Mutating an antibody Fv against a ferredoxin

The target was a ferredoxin from Pseudomonadota (residues unprefixed): MYVILSSKPGQFRTELVEGLVAVEAYDYLFYGRRTAHFVIAEIAHPVKVKVVEEFGEDVDAASRPAPTINYVPSKFLEQFDTLQGARDALTRLATFGSMDITLAKRDVHARDWRAND

The starting Fv, numbered sequentially along its heavy (H:) and light (L:) chains, was: VH: EVQLQESGPSLVKPSQTLSLTCSVTGDSLSILAGSWIRKFPGNKLEYMGYIKLSGSAGYHPSLKSRISITRDTSKNQHYLQLSSVTTEDTATYYCANVILQYWGEGTLVTVSA VL: DIVLTQSPATLSVTPGDSVSLSCRASQSVSDYLHWYQQKSHESPRLLIKYVSTRESGIPSRFSGSGSGTDFTLSINSVETEDFGMYFCQQDYDELDTFGGGTKLEIK

A model of the two together, with the target as the first chain:
Amino acid sequence: MYVILSSKPGQFRTELVEGLVAVEAYDYLFYGRRTAHFVIAEIAHPVKVKVVEEFGEDVDAASRPAPTINYVPSKFLEQFDTLQGARDALTRLATFGSMDITLAKRDVHARDWRAND
Amino acid sequence: EVQLQESGPSLVKPSQTLSLTCSVTGDSLSILAGSWIRKFPGNKLEYMGYIKLSGSAGYHPSLKSRISITRDTSKNQHYLQLSSVTTEDTATYYCANVILQYWGEGTLVTVSA
Amino acid sequence: DIVLTQSPATLSVTPGDSVSLSCRASQSVSDYLHWYQQKSHESPRLLIKYVSTRESGIPSRFSGSGSGTDFTLSINSVETEDFGMYFCQQDYDELDTFGGGTKLEIK
Repeated sequence: MYVILSSKPGQFRTELVEGLVAVEAYDYLFYGRRTAHFVIAEIAHPVKVKVVEEFGEDVDAASRPAPTINYVPSKFLEQFDTLQGARDALTRLATFGSMDITLAKRDVHARDWRAND
Repeated sequence: EVQLQESGPSLVKPSQTLSLTCSVTGDSLSILAGSWIRKFPGNKLEYMGYIKLSGSAGYHPSLKSRISITRDTSKNQHYLQLSSVTTEDTATYYCANVILQYWGEGTLVTVSA
Repeated sequence: DIVLTQSPATLSVTPGDSVSLSCRASQSVSDYLHWYQQKSHESPRLLIKYVSTRESGIPSRFSGSGSGTDFTLSINSVETEDFGMYFCQQDYDELDTFGGGTKLEIK
């Protein structure tokens, strides 16, 4: 069983938790700019994933509130029986429409991804 | 500030389709797709279903043949359609995020001839 | 469906009393058990998430306990603003369910 963990820079990040094994990672590039980050992870049993609020670059760090943290049951994540099924789902995102959209594969060993700064 | 607001008709005739819209403002947690809940007369709550970011939905088994939940991420909205309604579908309808942390104000829908 | 059975159906109390509300699940829901308050003409309000974690802004007189199938919401020294309906909810299996509710009313 595989799930896709989605993150959007300046909005939220979804963190790996115990019980998930990251397999592949991708940046979703819209006209060369990263607008999302995806991690395909193997899951053996239900978990709660950690979803952390992120603020955009134009929000002053001194004036922003503490980020909200939500624990979201894994049943609300996209789930696939096979790794190829998960890859196919991401590929469909990249081929939709006539816009300049690219999925760029990333090193999964860097498990603590960050928004660009 | 997160705000959810239901909109749609307050009166629907039996056998018609009930259609509601949930509009979300202030919430950047678009990965937390939407859900619909209703409260019957007598204070009983029923979780109707949810929709994921991909457009995949999960439904209450008793509603599965008549319910459709869809979304438009560009408008930050999700939608409820309940077909073949009867007077037993008279309830206050709420939208919420999938972890039920933020709820709309609710909208009373009456099914009456 | 996982059935959540709340008891009692009604609690009549005087402000200052301490009370406990019960929620029993038909099968284990692990710690995926949450508590809501709903006052007349209002939307449900999340009080306690994951058995015992208070939502931001919830007074410390509210607390939760339990595990697996048996859960309790405790209100220490009930205040007049606490009267209303209380629901438990689980999101463990494919579809969320709610308990039938406990009405907390003034004696």

All structures and binding outcomes were computed predictions, not measurements.

In the first trial, L:Y32V in CDR-L1 appeared detrimental to predicted binding. The tyrosine had rested against target K48 and P73, and with valine the model found no reliable binding mode. A short, uncharged side chain probably could not engage these strand residues. The starting design remained the baseline.

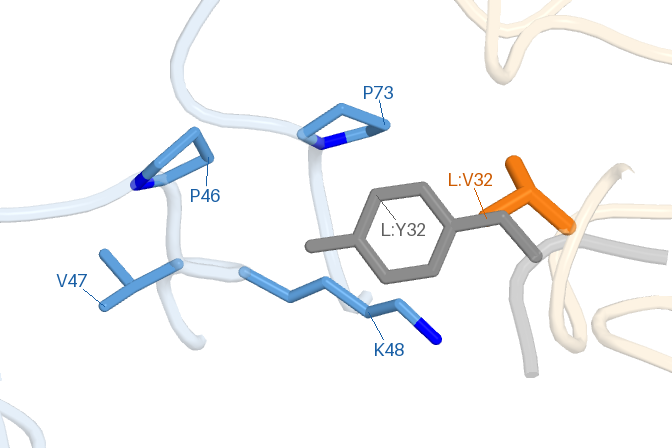
L:Y32V beside target K48 and P73, with the old side chain gray, the new one orange and target residues blue. Dashes in these pictures mark polar contacts in a single prediction; the text counts only contacts that most of the models share.

Compared with the baseline, the binder carrying H:I99G in CDR-H3 showed a loss of predicted affinity. The isoleucine had packed against target N70 and V72, whereas the glycine variant could not be placed with confidence. Glycine removes that nonpolar surface and loosens the backbone, and either effect may have mattered.

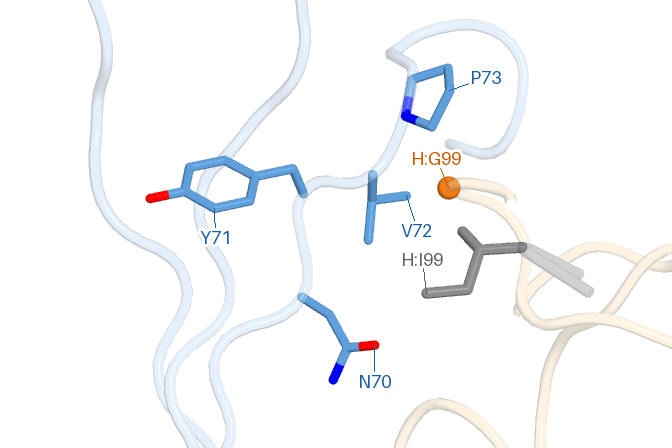
H:I99G beside target N70, Y71, V72 and P73.

Binding was next modelled for L:Y32I, and the result was a loss relative to the baseline. Again no dependable complex emerged. Isoleucine is larger than valine, but its branched shape apparently could not replace the flat ring against K48 and P73, suggesting that hydrophobicity alone was insufficient.

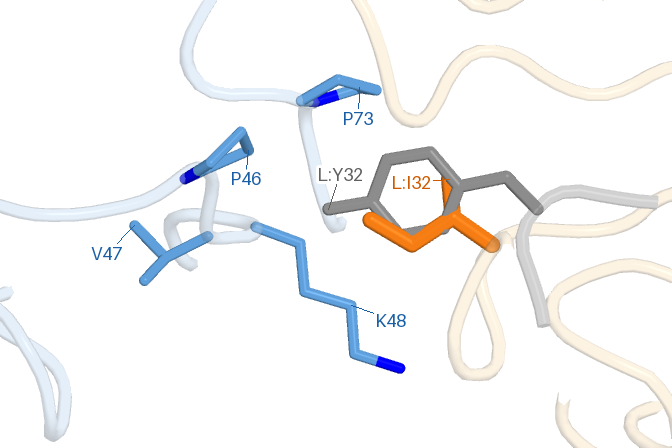
L:Y32I beside target K48 and P73.

H:I31G in CDR-H1 appeared harmful to computed binding. The isoleucine had made no consistent target contact in the baseline, so lost contacts did not explain why the variant's placement became uncertain. The side chain may have helped hold its loop in shape.

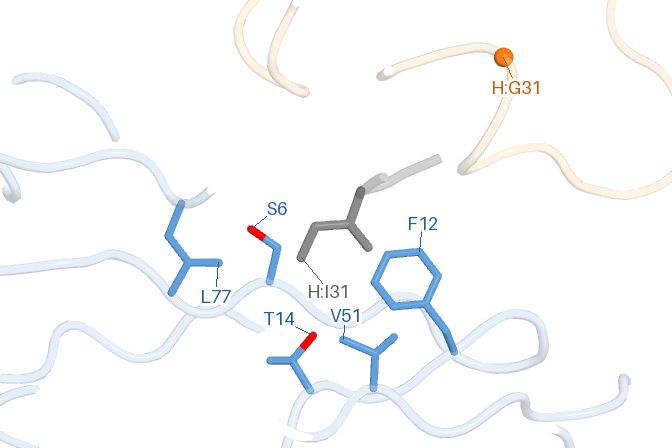
H:I31G, overlaid on the earlier complex, near target F12, V51 and L77.

Relative to the baseline, the binder carrying L:Y32T lost predicted affinity. It too lacked a well-defined binding mode. Threonine resembles valine in shape, and its hydroxyl apparently did not compensate for the tyrosine's packing against K48 and P73.

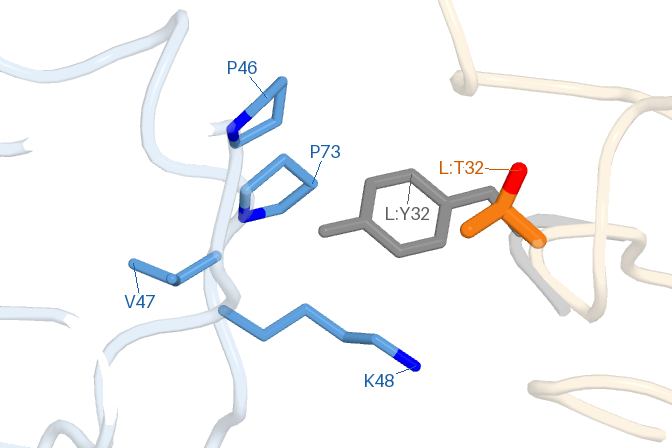
L:Y32T, overlaid on the earlier complex, near target K48 and P73.

When binding was modelled for H:V98L with H:I99N, the result was a loss. These CDR-H3 positions had covered target F76, N70 and V72, and the variant gave no trustworthy complex. Leucine may have crowded F76, or polar asparagine may have suited V72 poorly, but the trial did not separate the two.

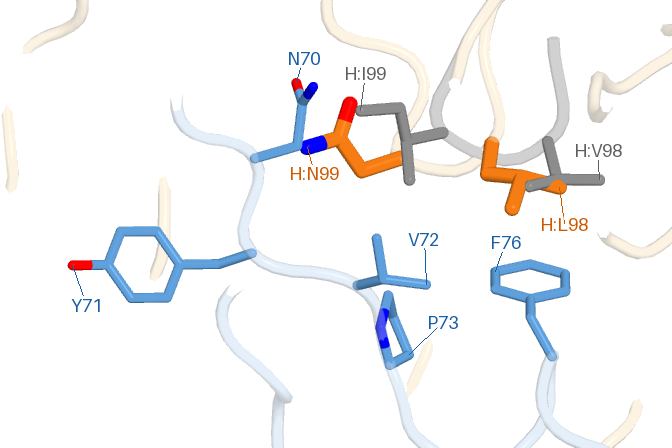
H:V98L and H:I99N beside target N70, V72 and F76.

L:E94L in CDR-L3 appeared inconsequential for predicted binding. The glutamate had only grazed target K75, whereas the leucine's backbone formed a hydrogen bond to it. Meanwhile H:K52 and L:D93 lost their hydrogen bonds with K75, so the changes plausibly cancelled. The mutation was not kept.

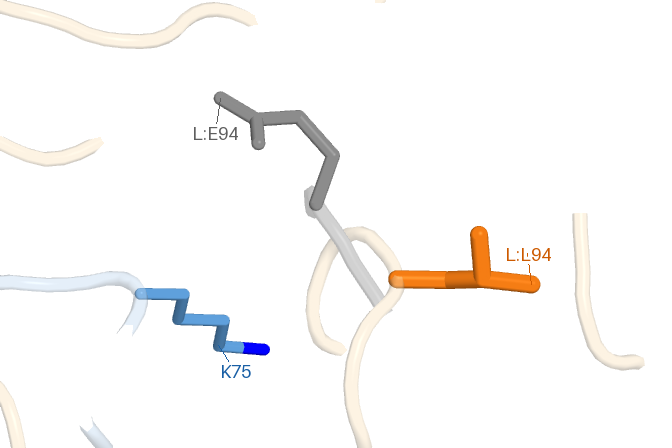
L:E94L beside target K75.

Compared with the baseline, the binder carrying H:K52R in CDR-H2 showed a gain in predicted affinity. Arginine preserved the lysine's hydrogen bonds to the backbone of target K75 and L77, while its packing moved from E78 to F76. Its flat guanidinium group can donate several hydrogen bonds while lying against a neighboring residue, which may have suited this helix end. This variant became the baseline.

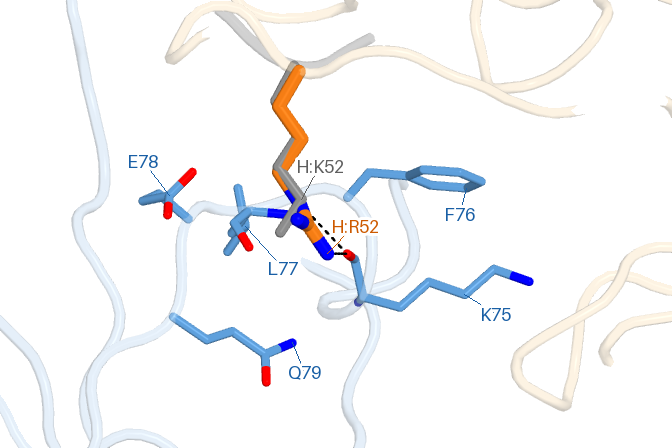
H:K52R beside target K75, F76, L77 and E78.

Binding was then computed for L:Y50R in CDR-L2, and it fell below the baseline. The tyrosine had packed against target K48 and Y71 and hydrogen-bonded to the Y71 backbone. Arginine still touched and hydrogen-bonded to Y71 but left K48, and the binder shifted. New contacts to K48 and K75 formed elsewhere, while the heavy chain lost packing against F12, V72 and F76, apparently a poor exchange.

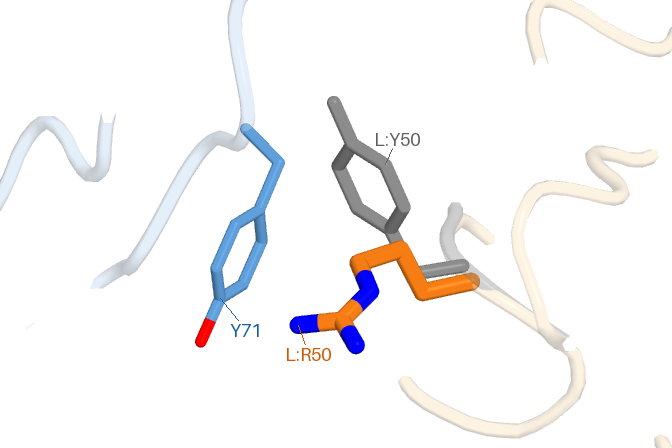
L:Y50R beside target Y71, with the earlier binder overlaid on the new complex.

H:Y50E in CDR-H2 appeared detrimental to modelled binding. The tyrosine had lain against target F76, and the glutamate variant had no reliable placement. Replacing an aromatic partner with a charge probably cost packing and put a strongly hydrated group beside a nonpolar ring.

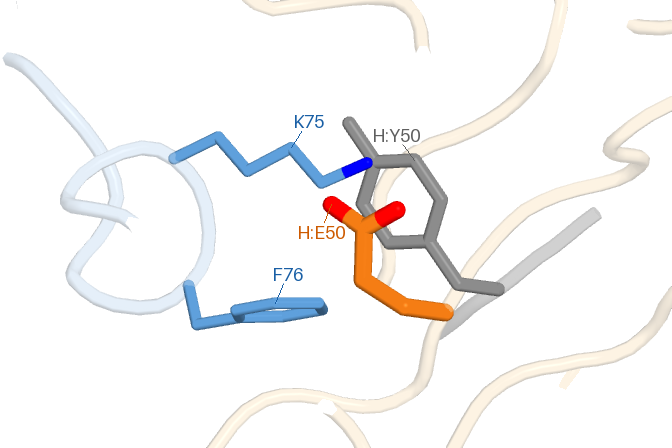
H:Y50E beside target K75 and F76.

Against the baseline, the binder carrying L:Y32D showed essentially no change in predicted affinity. Aspartate gave up P73 but kept the packing with K48 and added a salt bridge to it. L:D91 replaced L:D31 as another salt-bridge partner of K48, and its backbone hydrogen bond to K75 passed to L:E94. Charge pairing seemed to compensate for the ring where valine, isoleucine and threonine had not. The baseline retained tyrosine.

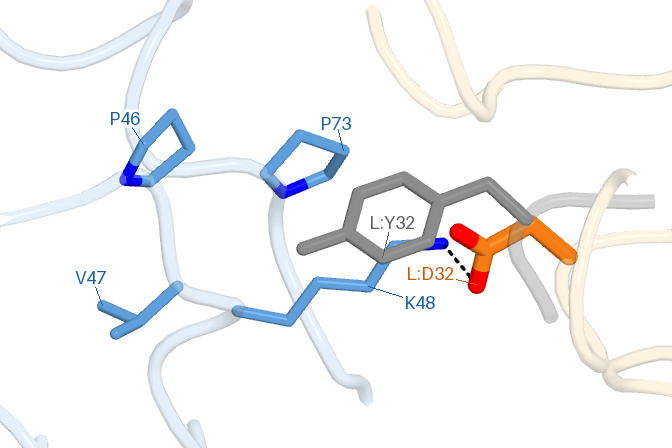
L:Y32D beside target K48 and P73.

Binding was modelled for L:L95I in CDR-L3, and the result was a gain over the baseline. Both side chains only brushed target K75, so direct contact did not explain it. H:R52 gained packing against target L77, perhaps because isoleucine's branching near the backbone adjusted the neighboring loops. The mutation was carried forward.

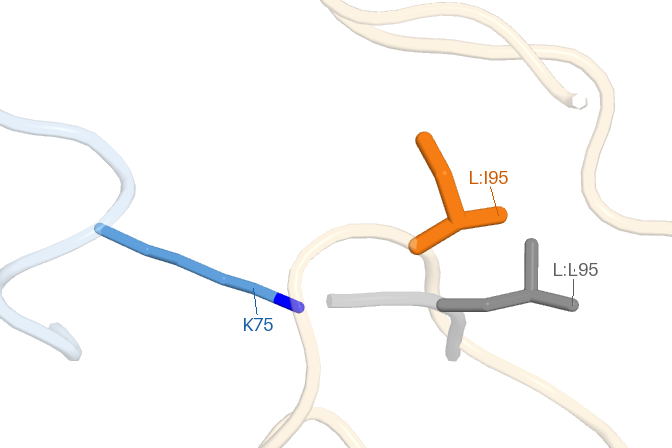
L:L95I beside target K75.

Together, H:R52T and L:E94D appeared unfavorable for predicted binding. Threonine still touched F76 but lost the arginine's packing against L77 and its hydrogen bonds to the K75 and L77 backbone, while the aspartate's backbone bonded to K75. The binder shifted, gaining contacts elsewhere with K48, N70 and K75 but losing others with K48, P73 and E78. Threonine's short reach was a plausible cause, although neither mutation was tested alone.

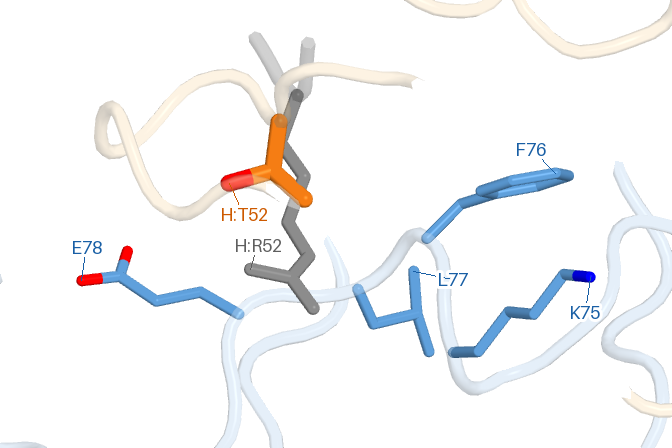
H:R52T beside target K75, F76, L77 and E78.

Compared with the baseline, the binder carrying H:L32M in CDR-H1 had about the same predicted affinity. The leucine had packed against target V72 in the starting design but by now made no consistent contact, and methionine only skimmed V72. This exchange of nonpolar side chains seemed to add little and was not kept.

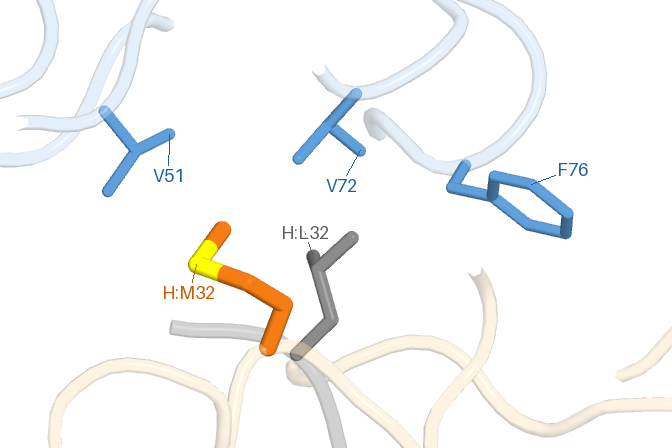
H:L32M near target V51, V72 and F76.

For H:S28L in CDR-H1, computed binding showed a gain over the baseline. Serine had made no lasting contact, whereas leucine reached target Q11 and E53. H:L29 also gained packing against V72, although H:R52 lost its packing against L77. The larger side chain probably extended the interface by covering the carbon stems of two polar residues. This variant became the baseline.

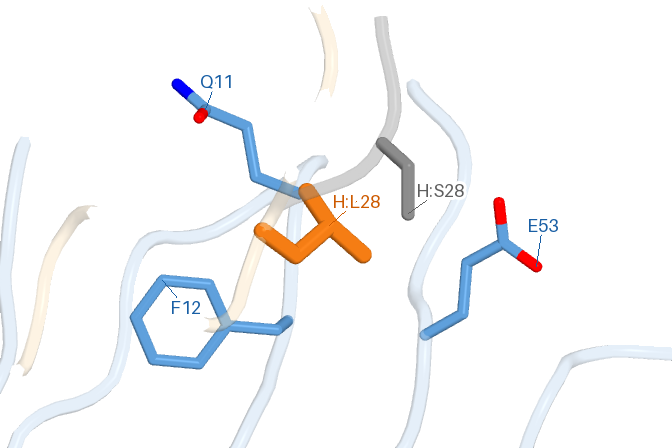
H:S28L near target Q11, F12 and E53, with the earlier binder overlaid on the new complex.

H:L53E in CDR-H2, combined with H:I99L in CDR-H3, appeared beneficial to predicted binding. H:L53 had offered a backbone hydrogen bond to target E78, whereas H:E53 hydrogen-bonded to S6 and formed a salt bridge with K8. H:L99 preserved the packing against N70 and V72. In CDR-H1, H:S30 bonded to K8, H:I31 reached V51, H:L29 traded V51 and N70 for F12, and H:L28 left target E53. Pairing an acid with K8 may have helped, but neither mutation could be credited alone. Both were kept.

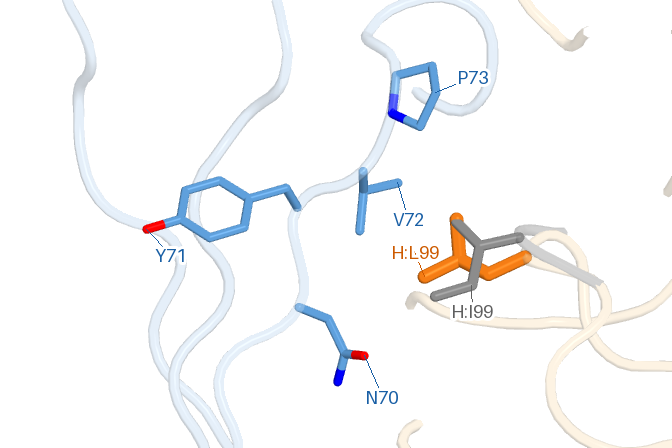
H:I99L beside target N70, Y71, V72 and P73.

The best design carried H:S28L, H:K52R, H:L53E, H:I99L and L:L95I. Its interface was modelled with confidence, and it was predicted to bind far better than the starting design.

Its sequence was: VH: EVQLQESGPSLVKPSQTLSLTCSVTGDLLSILAGSWIRKFPGNKLEYMGYIRESGSAGYHPSLKSRISITRDTSKNQHYLQLSSVTTEDTATYYCANVLLQYWGEGTLVTVSA VL: DIVLTQSPATLSVTPGDSVSLSCRASQSVSDYLHWYQQKSHESPRLLIKYVSTRESGIPSRFSGSGSGTDFTLSINSVETEDFGMYFCQQDYDEIDTFGGGTKLEIK

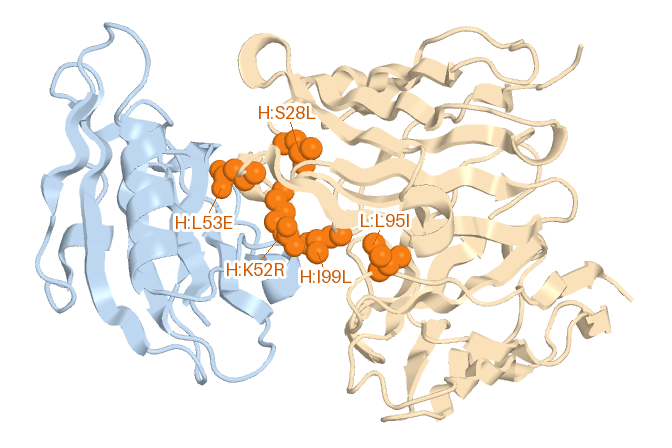
The final complex, with the target pale blue, the binder pale orange and the mutated side chains as orange spheres.

Against this target, the predictions favored nonpolar packing combined with complementary charges. At the target's helix, H:Y50 and H:V98 covered F76, while a long hydrogen-bond donor at H:52, preferably arginine, reached the backbone of K75 and L77. On the strands, H:L29 and H:I31 covered F12, and H:L99 lay against N70 and V72. Tyrosines at L:32 and L:50 engaged K48, P73 and Y71, with aspartate a comparable option at L:32. Leucine at H:28 and isoleucine at L:95 were also favored, although neither was a main contact in the final complex.

The target's interface lysines each had an acidic partner: L:D31 for K48, L:D96 for K75 and H:E53 for K8, the last introduced only alongside H:I99L. The backbones of L:D91 and L:D93 also held K75, and H:S54 and H:S56 hydrogen-bonded to E78. The predictions disfavored glycine at H:31 or H:99, valine, isoleucine or threonine at L:32, glutamate at H:50 and arginine at L:50, as well as the pairs H:V98L with H:I99N and H:R52T with L:E94D.